# Antibody recognition of a charged surface on a DUF982 protein

A charged protein surface is a difficult partner, because polar groups buried on binding must give up water and find compensation at the interface. The site considered here, on a DUF982 domain-containing protein from Mesorhizobium, mixes acidic and basic side chains with hydroxyl groups and a few nonpolar residues, spread over helices and loops.

Target sequence: MNDVWFSEPVVIDFEPSGHRKVSSCFEAVECLDLRWPRRARDRAWRSASRVCRDALDGLRSPTEARKTLRKAAKAAGLLA

Starting antibody Fv: VH: QVHLQQSGAELMKPGASVKISCKATGYDIDEHGTEWVKQRPGHGLEWLGEIDPWIDLLHYNEKFKGKATFTTDTSSNTAYMQLSSLTSEDSAVYYCSRFDYERLMQYWGQGTSVTVSS VL: DIVMTQATPSIPVTPGESVSISCRSNKSLVLNKDLSSLYWFLQRPGQSPRLLIFRASDRASGVPDRFSGSGSGTAFTLRISRVEAADVGIYFCLQKLEFPYTFGAGTKLELK

Co-folded model of the target and the binder:
């Protein structure tokens, strides 16, 4: 599976681990699966997870994926 | 059977507003994105934007921002596009459309003709 | 905005012939080494568009294998083998790499 890149990164603050510059759909899925706080796994998190995976399959644009990731980070209070 | 049924042709005066409907059958409009496309006679296709309630996406082509407004109504399972301040440039056929990520196909409404004249 | 160019506005064909339709973009549509965000549609006279190809080379559900897409980056081709009368219409390419999504101007396939 090959990565799909965003035009601009989303910077996400994962306390205590610090800021992560998320530049791709693969990195986004990694963060959503492995780093996302359990308390913040809401509808926005589910949407970002689905859209980023669809984008890795070439079925959605990386622009859509970036927007959903950014929304999920904002909703979780993680957007830097 | 997935089907998108659009409202009928509209004859409009300049400066008026029109609301085009796109009724979905065979799926829930709130679970999928709806795209809108404009086609003028003798012109190509223009993408107007997309509304997707499931992922909270609402994006307009900048060229049509302020001209077109997208909404959905869950109770009627219908997507809407409103065109404001109509001019002759808005005379076109307008399509709603949806990509099916599981079946790997695209569904299109039959098109709605809008004619703006004095 | 990404500009999609279909240099040939019309191609006359005889049923049974093979034909190729070209599409170019002014920016790479590569998603990764295997995928490009390029779609092909057919609009028959008086009908709505129909999706034929997505990801540059994948056929949409229900599309016959005589339609094939190829290309990557900025140059793409739709090939139609054994053209049938029902294939008459206008063929559009579309990019979905970045907003706003943009169509080519179309290539009309018509019978001689």
């Amino acid at each position: 599976m090959n990565d799909v890149w965003f035009s601009e990164p989303v910077v996400i603050d994962f306390e205590p681990s610090g800021h992560r510059k998320v530049s791709s759909c693969f990195e986004a899925v990694e963060c959503l699966d492995l780093r996302w706080p359990r308390r913040a796994r809401d509808r926005a998190w589910r949407s970002a997870s689905r859209v980023c995976r669809d984008a890795l399959d070439g079925l959605r644009s990386p622009t859509e994926a970036r927007k959903t990731l950014r929304k999920a980070a904002k909703a979780a209070g993680l957007l830097a | 059977q997935v089907h998108l049924q659009q409202s009928g042709a509209e004859l409009m005066k300049p400066g008026a507003s029109v609301k085009i409907s796109c009724k979905a059958t065979g799926y829930d409009i709130d679970e999928h994105g709806t795209e809108w496309v404009k086609q003028r006679p003798g012109h190509g296709l223009e993408w107007l934007g997309e509304i997707d309630p499931w992922i909270d996406l609402l994006h307009y082509n900048e060229k049509f921002k302020g001209k077109a407004t997208f909404t959905t109504d869950t109770s009627s399972n219908t997507a809407y596009m409103q065109l404001s301040s109509l001019t002759s440039e808005d005379s076109a056929v307008y399509y709603c459309s949806r990509f099916d990520y599981e079946r790997l196909m695209q569904y299109w409404g039959q098109g709605t003709s809008v004619t703006v004249s004095s | 905005d990404i500009v999609m160019t279909q240099a040939t506005p019309s191609i006359p064909v005889t049923p049974g012939e093979s034909v190729s339709i070209s599409c170019r973009s002014n920016k790479s549509l590569v998603l990764n080494k295997d995928l490009s965000s390029l779609y092909w549609f057919l609009q028959r006279p008086g009908q709505s568009p129909r999706l034929l190809i997505f990801r540059a080379s994948d056929r949409a559900s229900g599309v016959p294998d005589r339609f094939s897409g190829s290309g990557s980056g900025t140059a793409f081709t739709l090939r139609i083998s054994r053209v049938e009368a029902a294939d008459v219409g206008i063929y559009f390419c579309l990019q979905k790499l970045e907003f706003p999504y943009t169509f080519g101007a179309g290539t009309k396939l018509e019978l001689k």

The prefixes H: and L: mark the antibody's heavy and light chains, and unprefixed residues belong to the target. Numbering is sequential along each chain. All structures are predictions, and the changes in binding are computed from them rather than measured.

At the start, H:Phe99, H:Tyr101, H:Leu104, L:Phe54 and L:Arg55 gather around Leu59 in a target loop. CDR-H2 lies against the neighbouring helices and forms a salt bridge from H:Asp52 to Arg60. CDR-L1 reaches the target's N-terminus, while CDR-L3 covers Ser61 to Glu64. Each variant is made from, and compared with, the best design so far, called the reference.

## H:I55T and H:Y101K

With H:I55T and H:Y101K, computed binding goes down sharply. In the reference, H:Ile55 of CDR-H2 rests against Ser47, Val51 and Thr68, and H:Tyr101 of CDR-H3 against Leu59 and Arg60. The variant cannot be placed reliably, so its contacts are unknown. Repulsion between lysine and Arg60 is plausible, but cannot be separated from the threonine's effect.

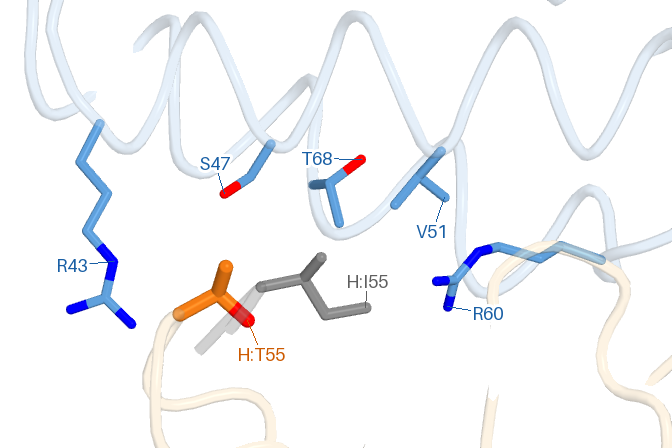
H:I55T, with the variant laid onto the reference pose, near Ser47, Val51 and Thr68 (old side chain gray, new one orange, target residues blue). In every panel, a dashed line is a polar contact in that particular model; the text follows the consensus of the predictions, so the two can differ.

## L:D34N and L:R55Q

Predicted affinity is lower for L:D34N with L:R55Q. L:Asp34 in CDR-L1 originally hydrogen-bonds to Asn2, while L:Arg55 in CDR-L2 bonds to the Asp57 backbone and lies along Gly58 and Leu59. Neutral amides may make weaker hydrogen bonds, and glutamine has less reach, although no dependable structure confirms either explanation.

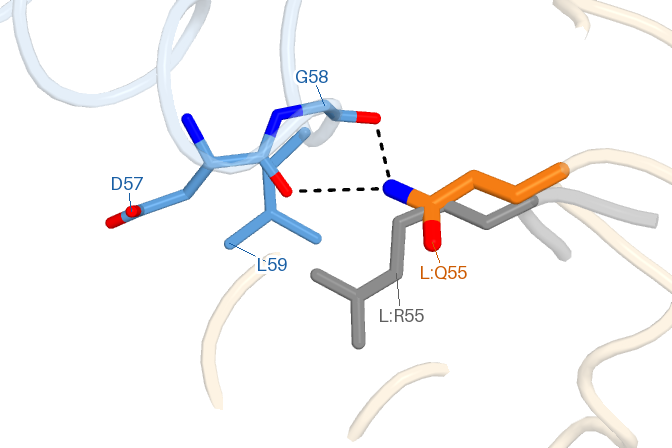
L:R55Q beside Asp57, Gly58 and Leu59.

## H:Y101W and L:L31H

Combining H:Y101W and L:L31H is expected to reduce affinity. The first enlarges the ring beside Leu59 and Arg60. The second puts a polar imidazole where L:Leu31 of CDR-L1 meets Val4 and Pro62. Crowding or a poorer nonpolar match could be responsible, but the new binding geometry is uncertain.

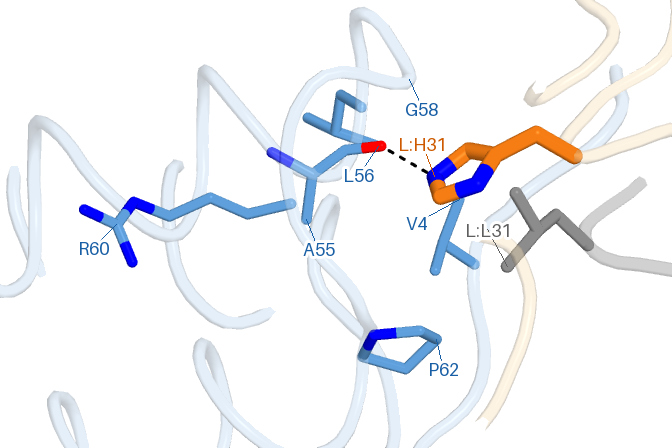
L:L31H with Val4, Gly58 and Pro62 among the surrounding residues.

## L:Y39H and L:L97M

The pair L:Y39H and L:L97M brings computed binding down. In the reference, L:Tyr39 of CDR-L1 only grazes Gly58 and Leu59, whereas L:Leu97 of CDR-L3 sits against Pro62 and bonds to Thr63 through its backbone. A smaller ring or a more flexible chain might loosen this region, though the modelled complex is too uncertain to tell.

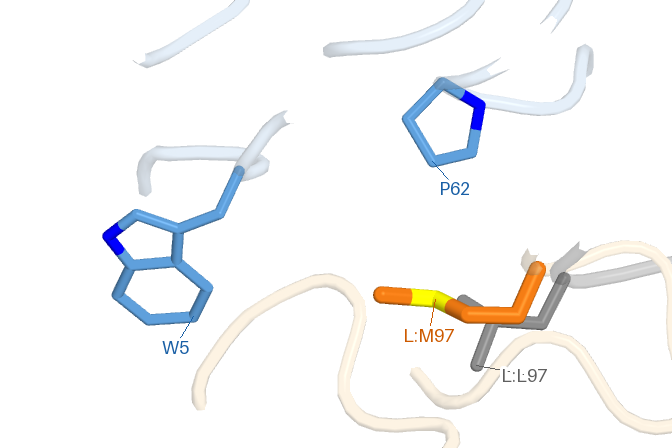
L:L97M near Trp5 and Pro62.

## H:E102Q

H:E102Q leaves predicted affinity essentially unchanged. Neither glutamate nor glutamine at this CDR-H3 position makes a lasting target contact, which suggests that the charge matters little. A salt bridge appears elsewhere, between H:Asp56 and Lys71, without evident benefit. The mutation is not kept.

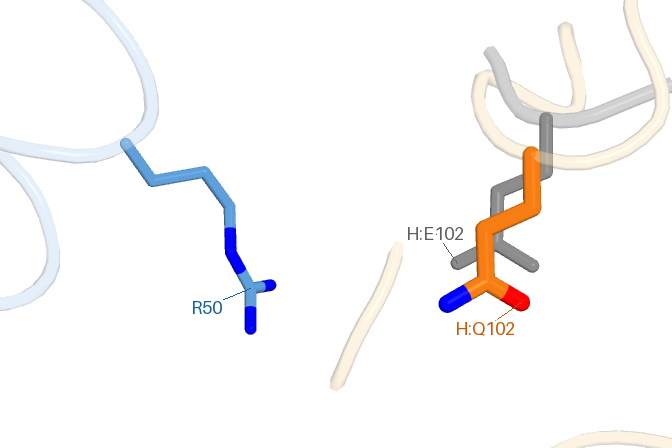
H:E102Q shown with Arg50.

## H:Y101F and L:F99H

Computed binding holds about level with H:Y101F and L:F99H, and neither is retained. H:Phe101 keeps the Leu59 contact and exchanges Arg60 for Asp54. In CDR-L3, L:His99 merely brushes Glu64, where phenylalanine covers both Thr63 and Glu64. Elsewhere, H:Glu50 gains a salt bridge to Arg60 while H:Ile55 leaves Val51 and Thr68, so gains and losses may cancel.

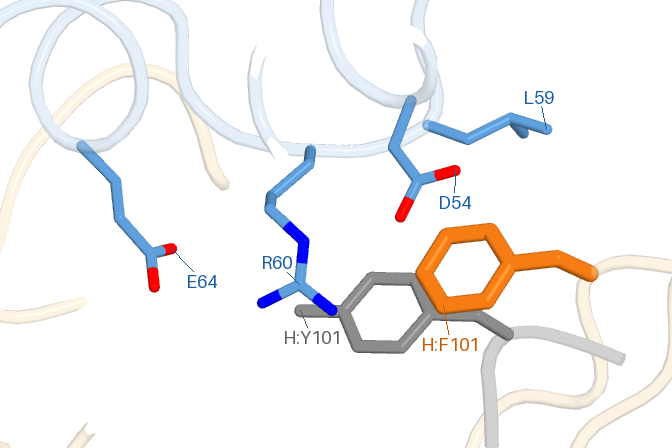
H:Y101F among Asp54, Leu59, Arg60 and Glu64.

## H:L57N

H:L57N is expected to have little effect on affinity. Leucine at this CDR-H2 position lies against Glu64 and Lys67, while asparagine scarcely reaches Glu64. CDR-L3 also loses hydrogen bonds to Ser61 and Thr63, perhaps offset by new contacts from H:Tyr101 to Asp54 and L:Leu31 to Gly58. The reference keeps its leucine.

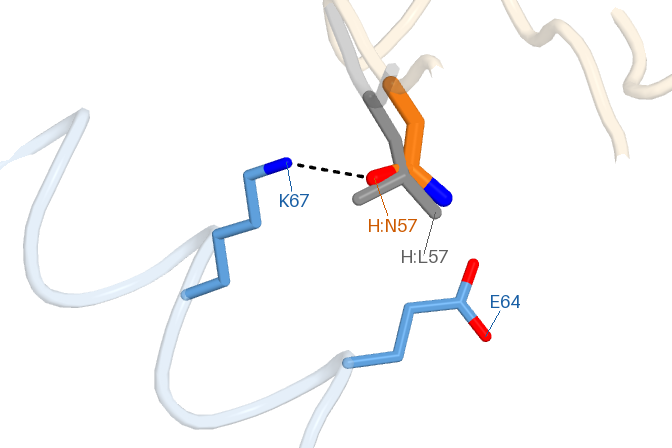
H:L57N beside Glu64 and Lys67.

## L:L35V and L:L97I

Together, L:L35V and L:L97I give a lower predicted affinity. L:Leu35 in CDR-L1 skirts Leu56, Asp57 and Gly58, and L:Leu97 meets Pro62. Both replacements remain hydrophobic but branch closer to the backbone, which these loops may accommodate poorly. Without a trustworthy model of the complex, this remains conjecture.

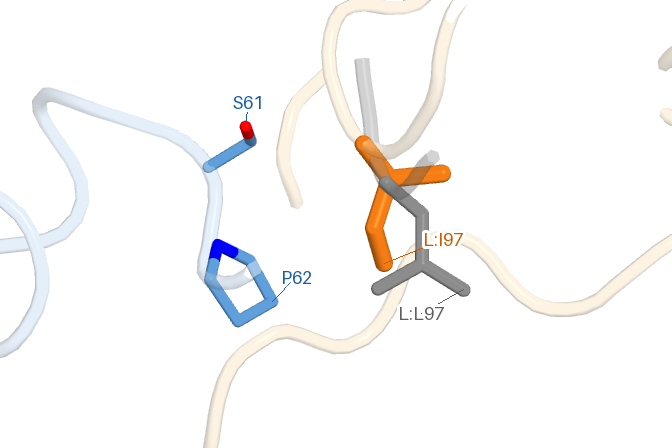
L:L97I next to Ser61 and Pro62.

## H:F99I

The single mutation H:F99I is expected to reduce affinity greatly. H:Phe99 of CDR-H3 belongs to the cluster around Leu59. The variant's contacts cannot be assigned, but branched isoleucine probably fails to reproduce the broad, flat face that the ring offers the target's leucine.

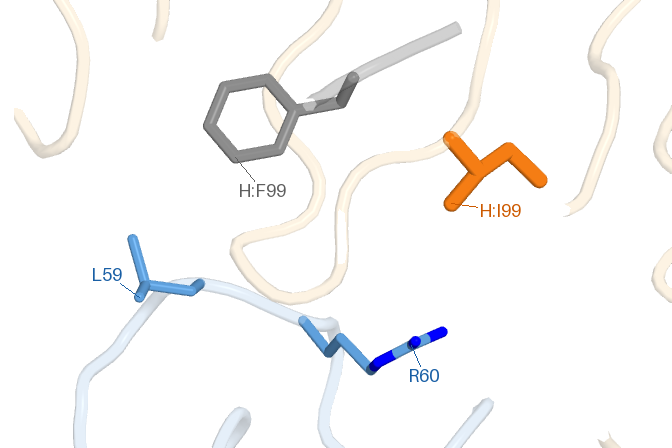
H:F99I near Leu59 and Arg60, with the variant laid onto the reference pose.

## H:Y101E and L:Y101H

For H:Y101E with L:Y101H, computed binding is about the same. H:Glu101 preserves contact with Leu59 and Arg60 and forms a salt bridge to the latter, but also approaches the like-charged Asp54. In CDR-L3, L:His101 loses the tyrosine's hydrogen bond and packing with Ser61. These effects may balance, and the starting design remains the reference.

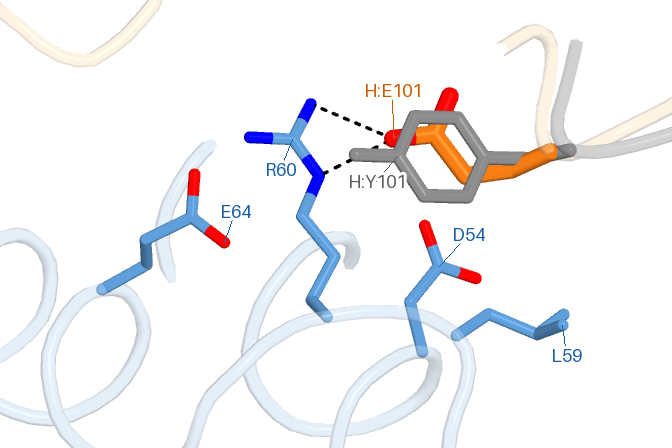
H:Y101E among Asp54, Leu59, Arg60 and Glu64.

## L:L35Y and L:E98D

With L:L35Y and L:E98D, computed binding goes up. L:Tyr35 settles against Asp57 and Gly58, which leucine only skims. In CDR-L3, the shorter L:Asp98 turns a marginal contact with Thr63 into a hydrogen bond, while the L:Leu97 backbone gives up its own bond to that residue. H:Asp56 also gains a salt bridge to Lys71, and L:Leu31 reaches Gly58.

A broad ring suits the exposed backbone around a glycine, and a carboxylate suits a threonine hydroxyl, so either mutation could contribute. Both enter the reference.

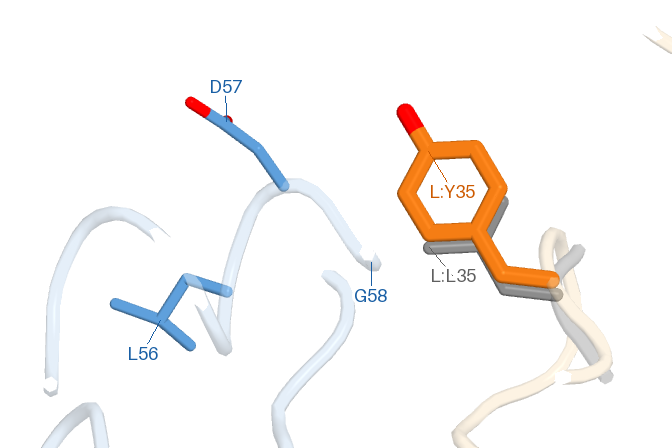
L:L35Y alongside Leu56, Asp57 and Gly58.

## L:L97N and L:D98T

Against this reference, predicted affinity is lower for L:L97N with L:D98T. Asparagine makes only glancing contact with Ser61, Pro62 and Thr63, in place of leucine's close fit to Pro62. Threonine loses the aspartate's hydrogen bond to Thr63. Either loss may matter, and a new contact between L:Asn32 and Val4 apparently does not compensate.

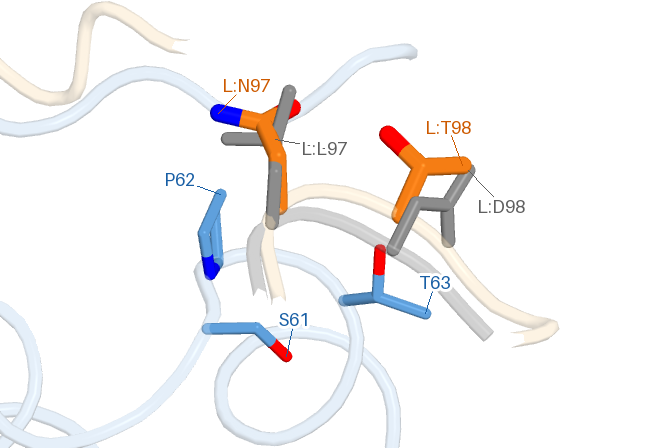
L:L97N and L:D98T opposite Ser61, Pro62 and Thr63.

## L:Y101F

L:Y101F is expected to enhance affinity and is carried forward. Removing the hydroxyl sacrifices a hydrogen bond to Ser61, yet the ring still lies against that residue and now meets Glu64. On the other chain, H:Tyr101 gains a hydrogen bond to Arg60. One interpretation is that burying the light-chain hydroxyl costs more in lost hydration than its bond returns.

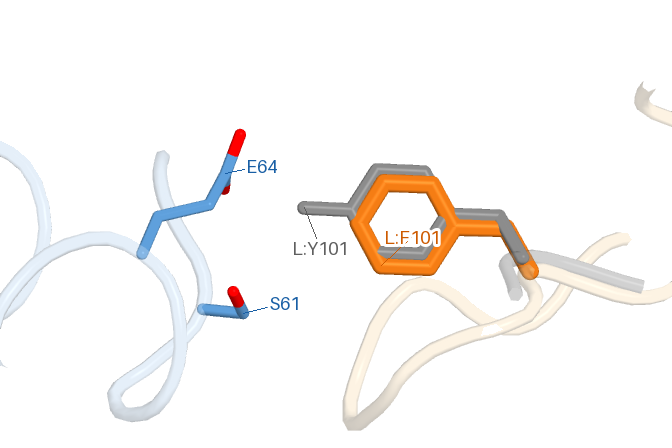
L:Y101F beside Ser61 and Glu64.

## H:L57V and H:F99Y

Predicted affinity is far lower when H:L57V accompanies H:F99Y. Valine withdraws from Glu64 and Lys67 and hardly reaches Thr68. H:Tyr99 still contacts Leu59, but the bond from H:Tyr101 to Arg60 disappears. The earlier tolerance of H:L57N casts suspicion on the added hydroxyl, although this variant does not isolate it.

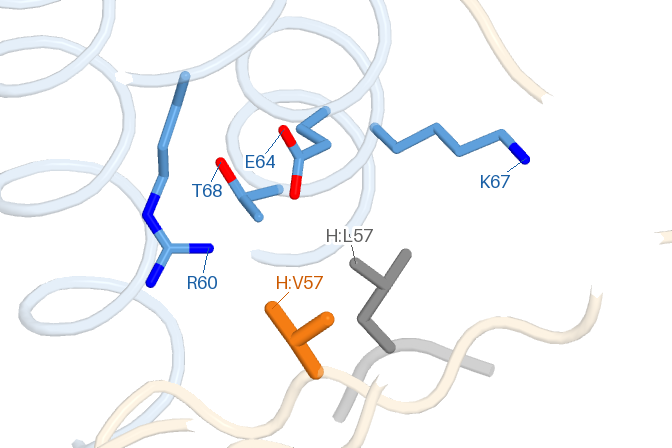
H:L57V with Arg60, Glu64, Lys67 and Thr68.

## H:D52E and H:I55S

H:D52E and H:I55S together give a higher predicted affinity. The longer H:Glu52 keeps the salt bridge to Arg60 and extends another to Arg50. H:Ser55 retains only faint contact with the surface that isoleucine covers, including Ser47, Val51 and Thr68. Nearby, H:Trp54 gains packing against Arg46 and Ser47, and the H:Glu31 backbone bonds to Arg50, while the H:Asp56 backbone loses its bond to Lys71.

Better charge pairing may outweigh the lost hydrophobic contact, or the small serine may let CDR-H2 settle differently. The reference takes both mutations.

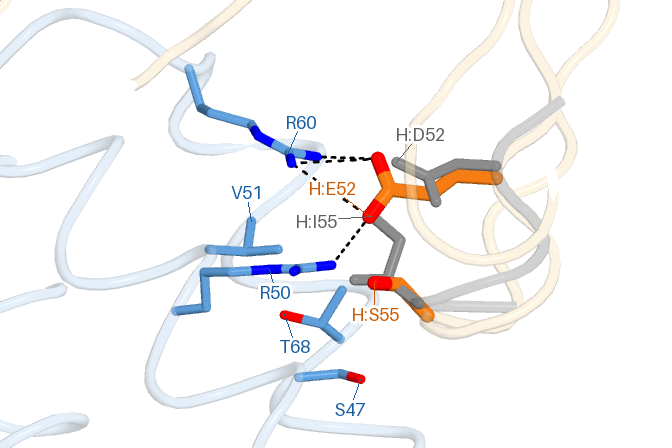
H:D52E and H:I55S with Ser47, Arg50, Val51, Arg60 and Thr68.

## H:E31K and H:Q106Y

Computed binding goes up with H:E31K and H:Q106Y, and both are kept. In CDR-H1, lysine makes the same backbone hydrogen bond to Arg50 as glutamate. In CDR-H3, neither H:Gln106 nor its replacement engages the target consistently. The contacts do not explain this gain.

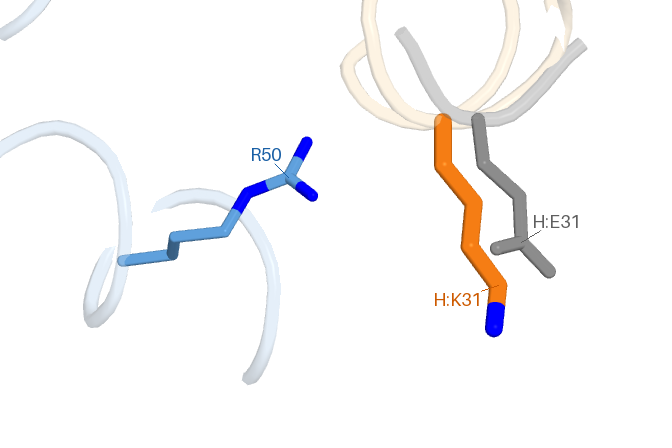
H:E31K near Arg50.

## L:F101Y

The reversion L:F101Y is expected to reduce affinity. Phenylalanine rests against Ser61 and Glu64, whereas tyrosine hydrogen-bonds to both and keeps close packing only with Ser61. The result agrees with the forward mutation and again suggests that these bonds do not repay the cost of burying a hydroxyl.

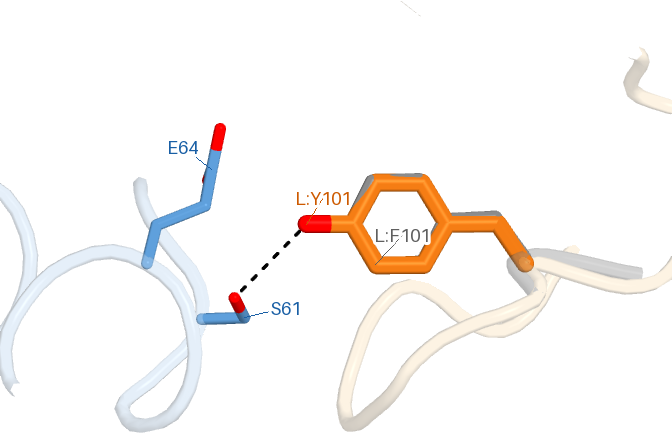
L:F101Y beside Ser61 and Glu64.

## H:F99T

With H:F99T, computed binding goes down steeply. The small, polar threonine loses the ring's contact with Leu59 and finds no stable partner on the target. As with isoleucine, the likely cause is a gap in the nonpolar cluster around that leucine.

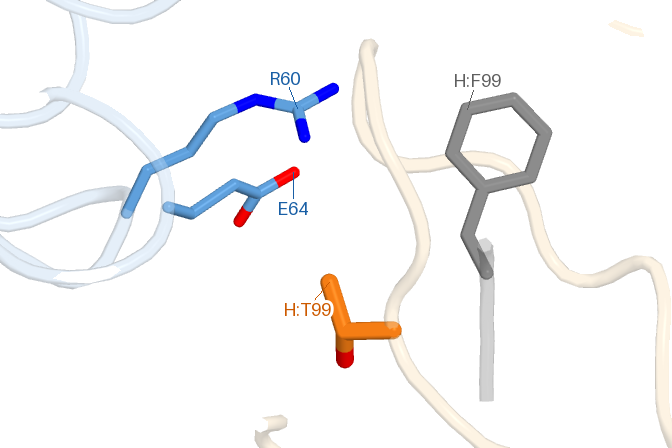
H:F99T near Arg60 and Glu64, with the reference binder laid onto the variant's pose.

## The resulting design

The best design is the reference established by H:E31K and H:Q106Y, which also carries H:D52E, H:I55S, L:L35Y, L:E98D and L:Y101F. Its predicted affinity is far higher than that of the starting antibody, and its interface is modelled with confidence.

Final sequence: VH: QVHLQQSGAELMKPGASVKISCKATGYDIDKHGTEWVKQRPGHGLEWLGEIEPWSDLLHYNEKFKGKATFTTDTSSNTAYMQLSSLTSEDSAVYYCSRFDYERLMYYWGQGTSVTVSS VL: DIVMTQATPSIPVTPGESVSISCRSNKSLVLNKDYSSLYWFLQRPGQSPRLLIFRASDRASGVPDRFSGSGSGTAFTLRISRVEAADVGIYFCLQKLDFPFTFGAGTKLELK

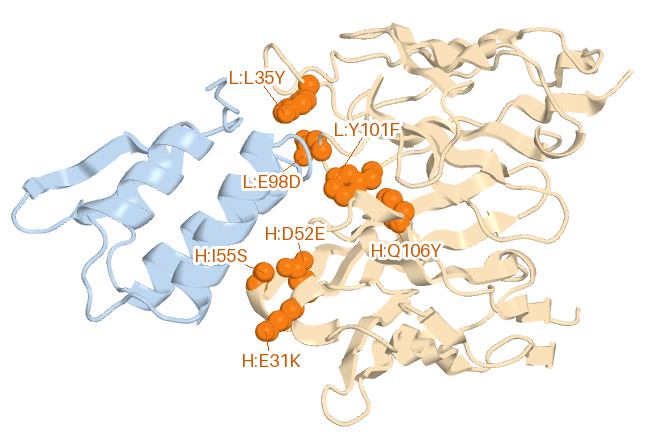
The whole final complex, with the target pale blue, the binder pale orange and side chains that differ from the start as orange spheres.

## What the predictions favor

The predictions favor a nonpolar enclosure for Leu59, built from H:Phe99, H:Tyr101, H:Leu104 and L:Phe54, with L:Arg55 holding the adjacent backbone. The clearest preferences, each isolated by single mutations, are for the phenyl rings of H:Phe99 and L:Phe101. H:Tyr101 appears more adaptable, since variants containing phenylalanine or glutamate there hold level.

Around this centre, the favored designs pair acids with the target's bases: H:Glu52 with Arg50 and Arg60, and H:Asp56 with Lys71. They also place the ring of L:Tyr35 over Asp57 and Gly58, the short acceptor L:Asp98 at Thr63, and the nonpolar L:Leu31 and L:Leu97 against Pro62. These assignments rest on contacts and paired mutations, so they are less certain.

The changes to avoid are replacing H:Phe99, restoring the hydroxyl on L:Phe101 and, more tentatively, substituting L:Leu97, neutralizing L:Asp34 and L:Arg55 together, or exchanging H:Tyr101 for lysine or tryptophan. Overall, modelled affinity is best served by closely fitting nonpolar side chains along the loop from Leu59 to Pro62, flanked by acidic side chains of suitable length.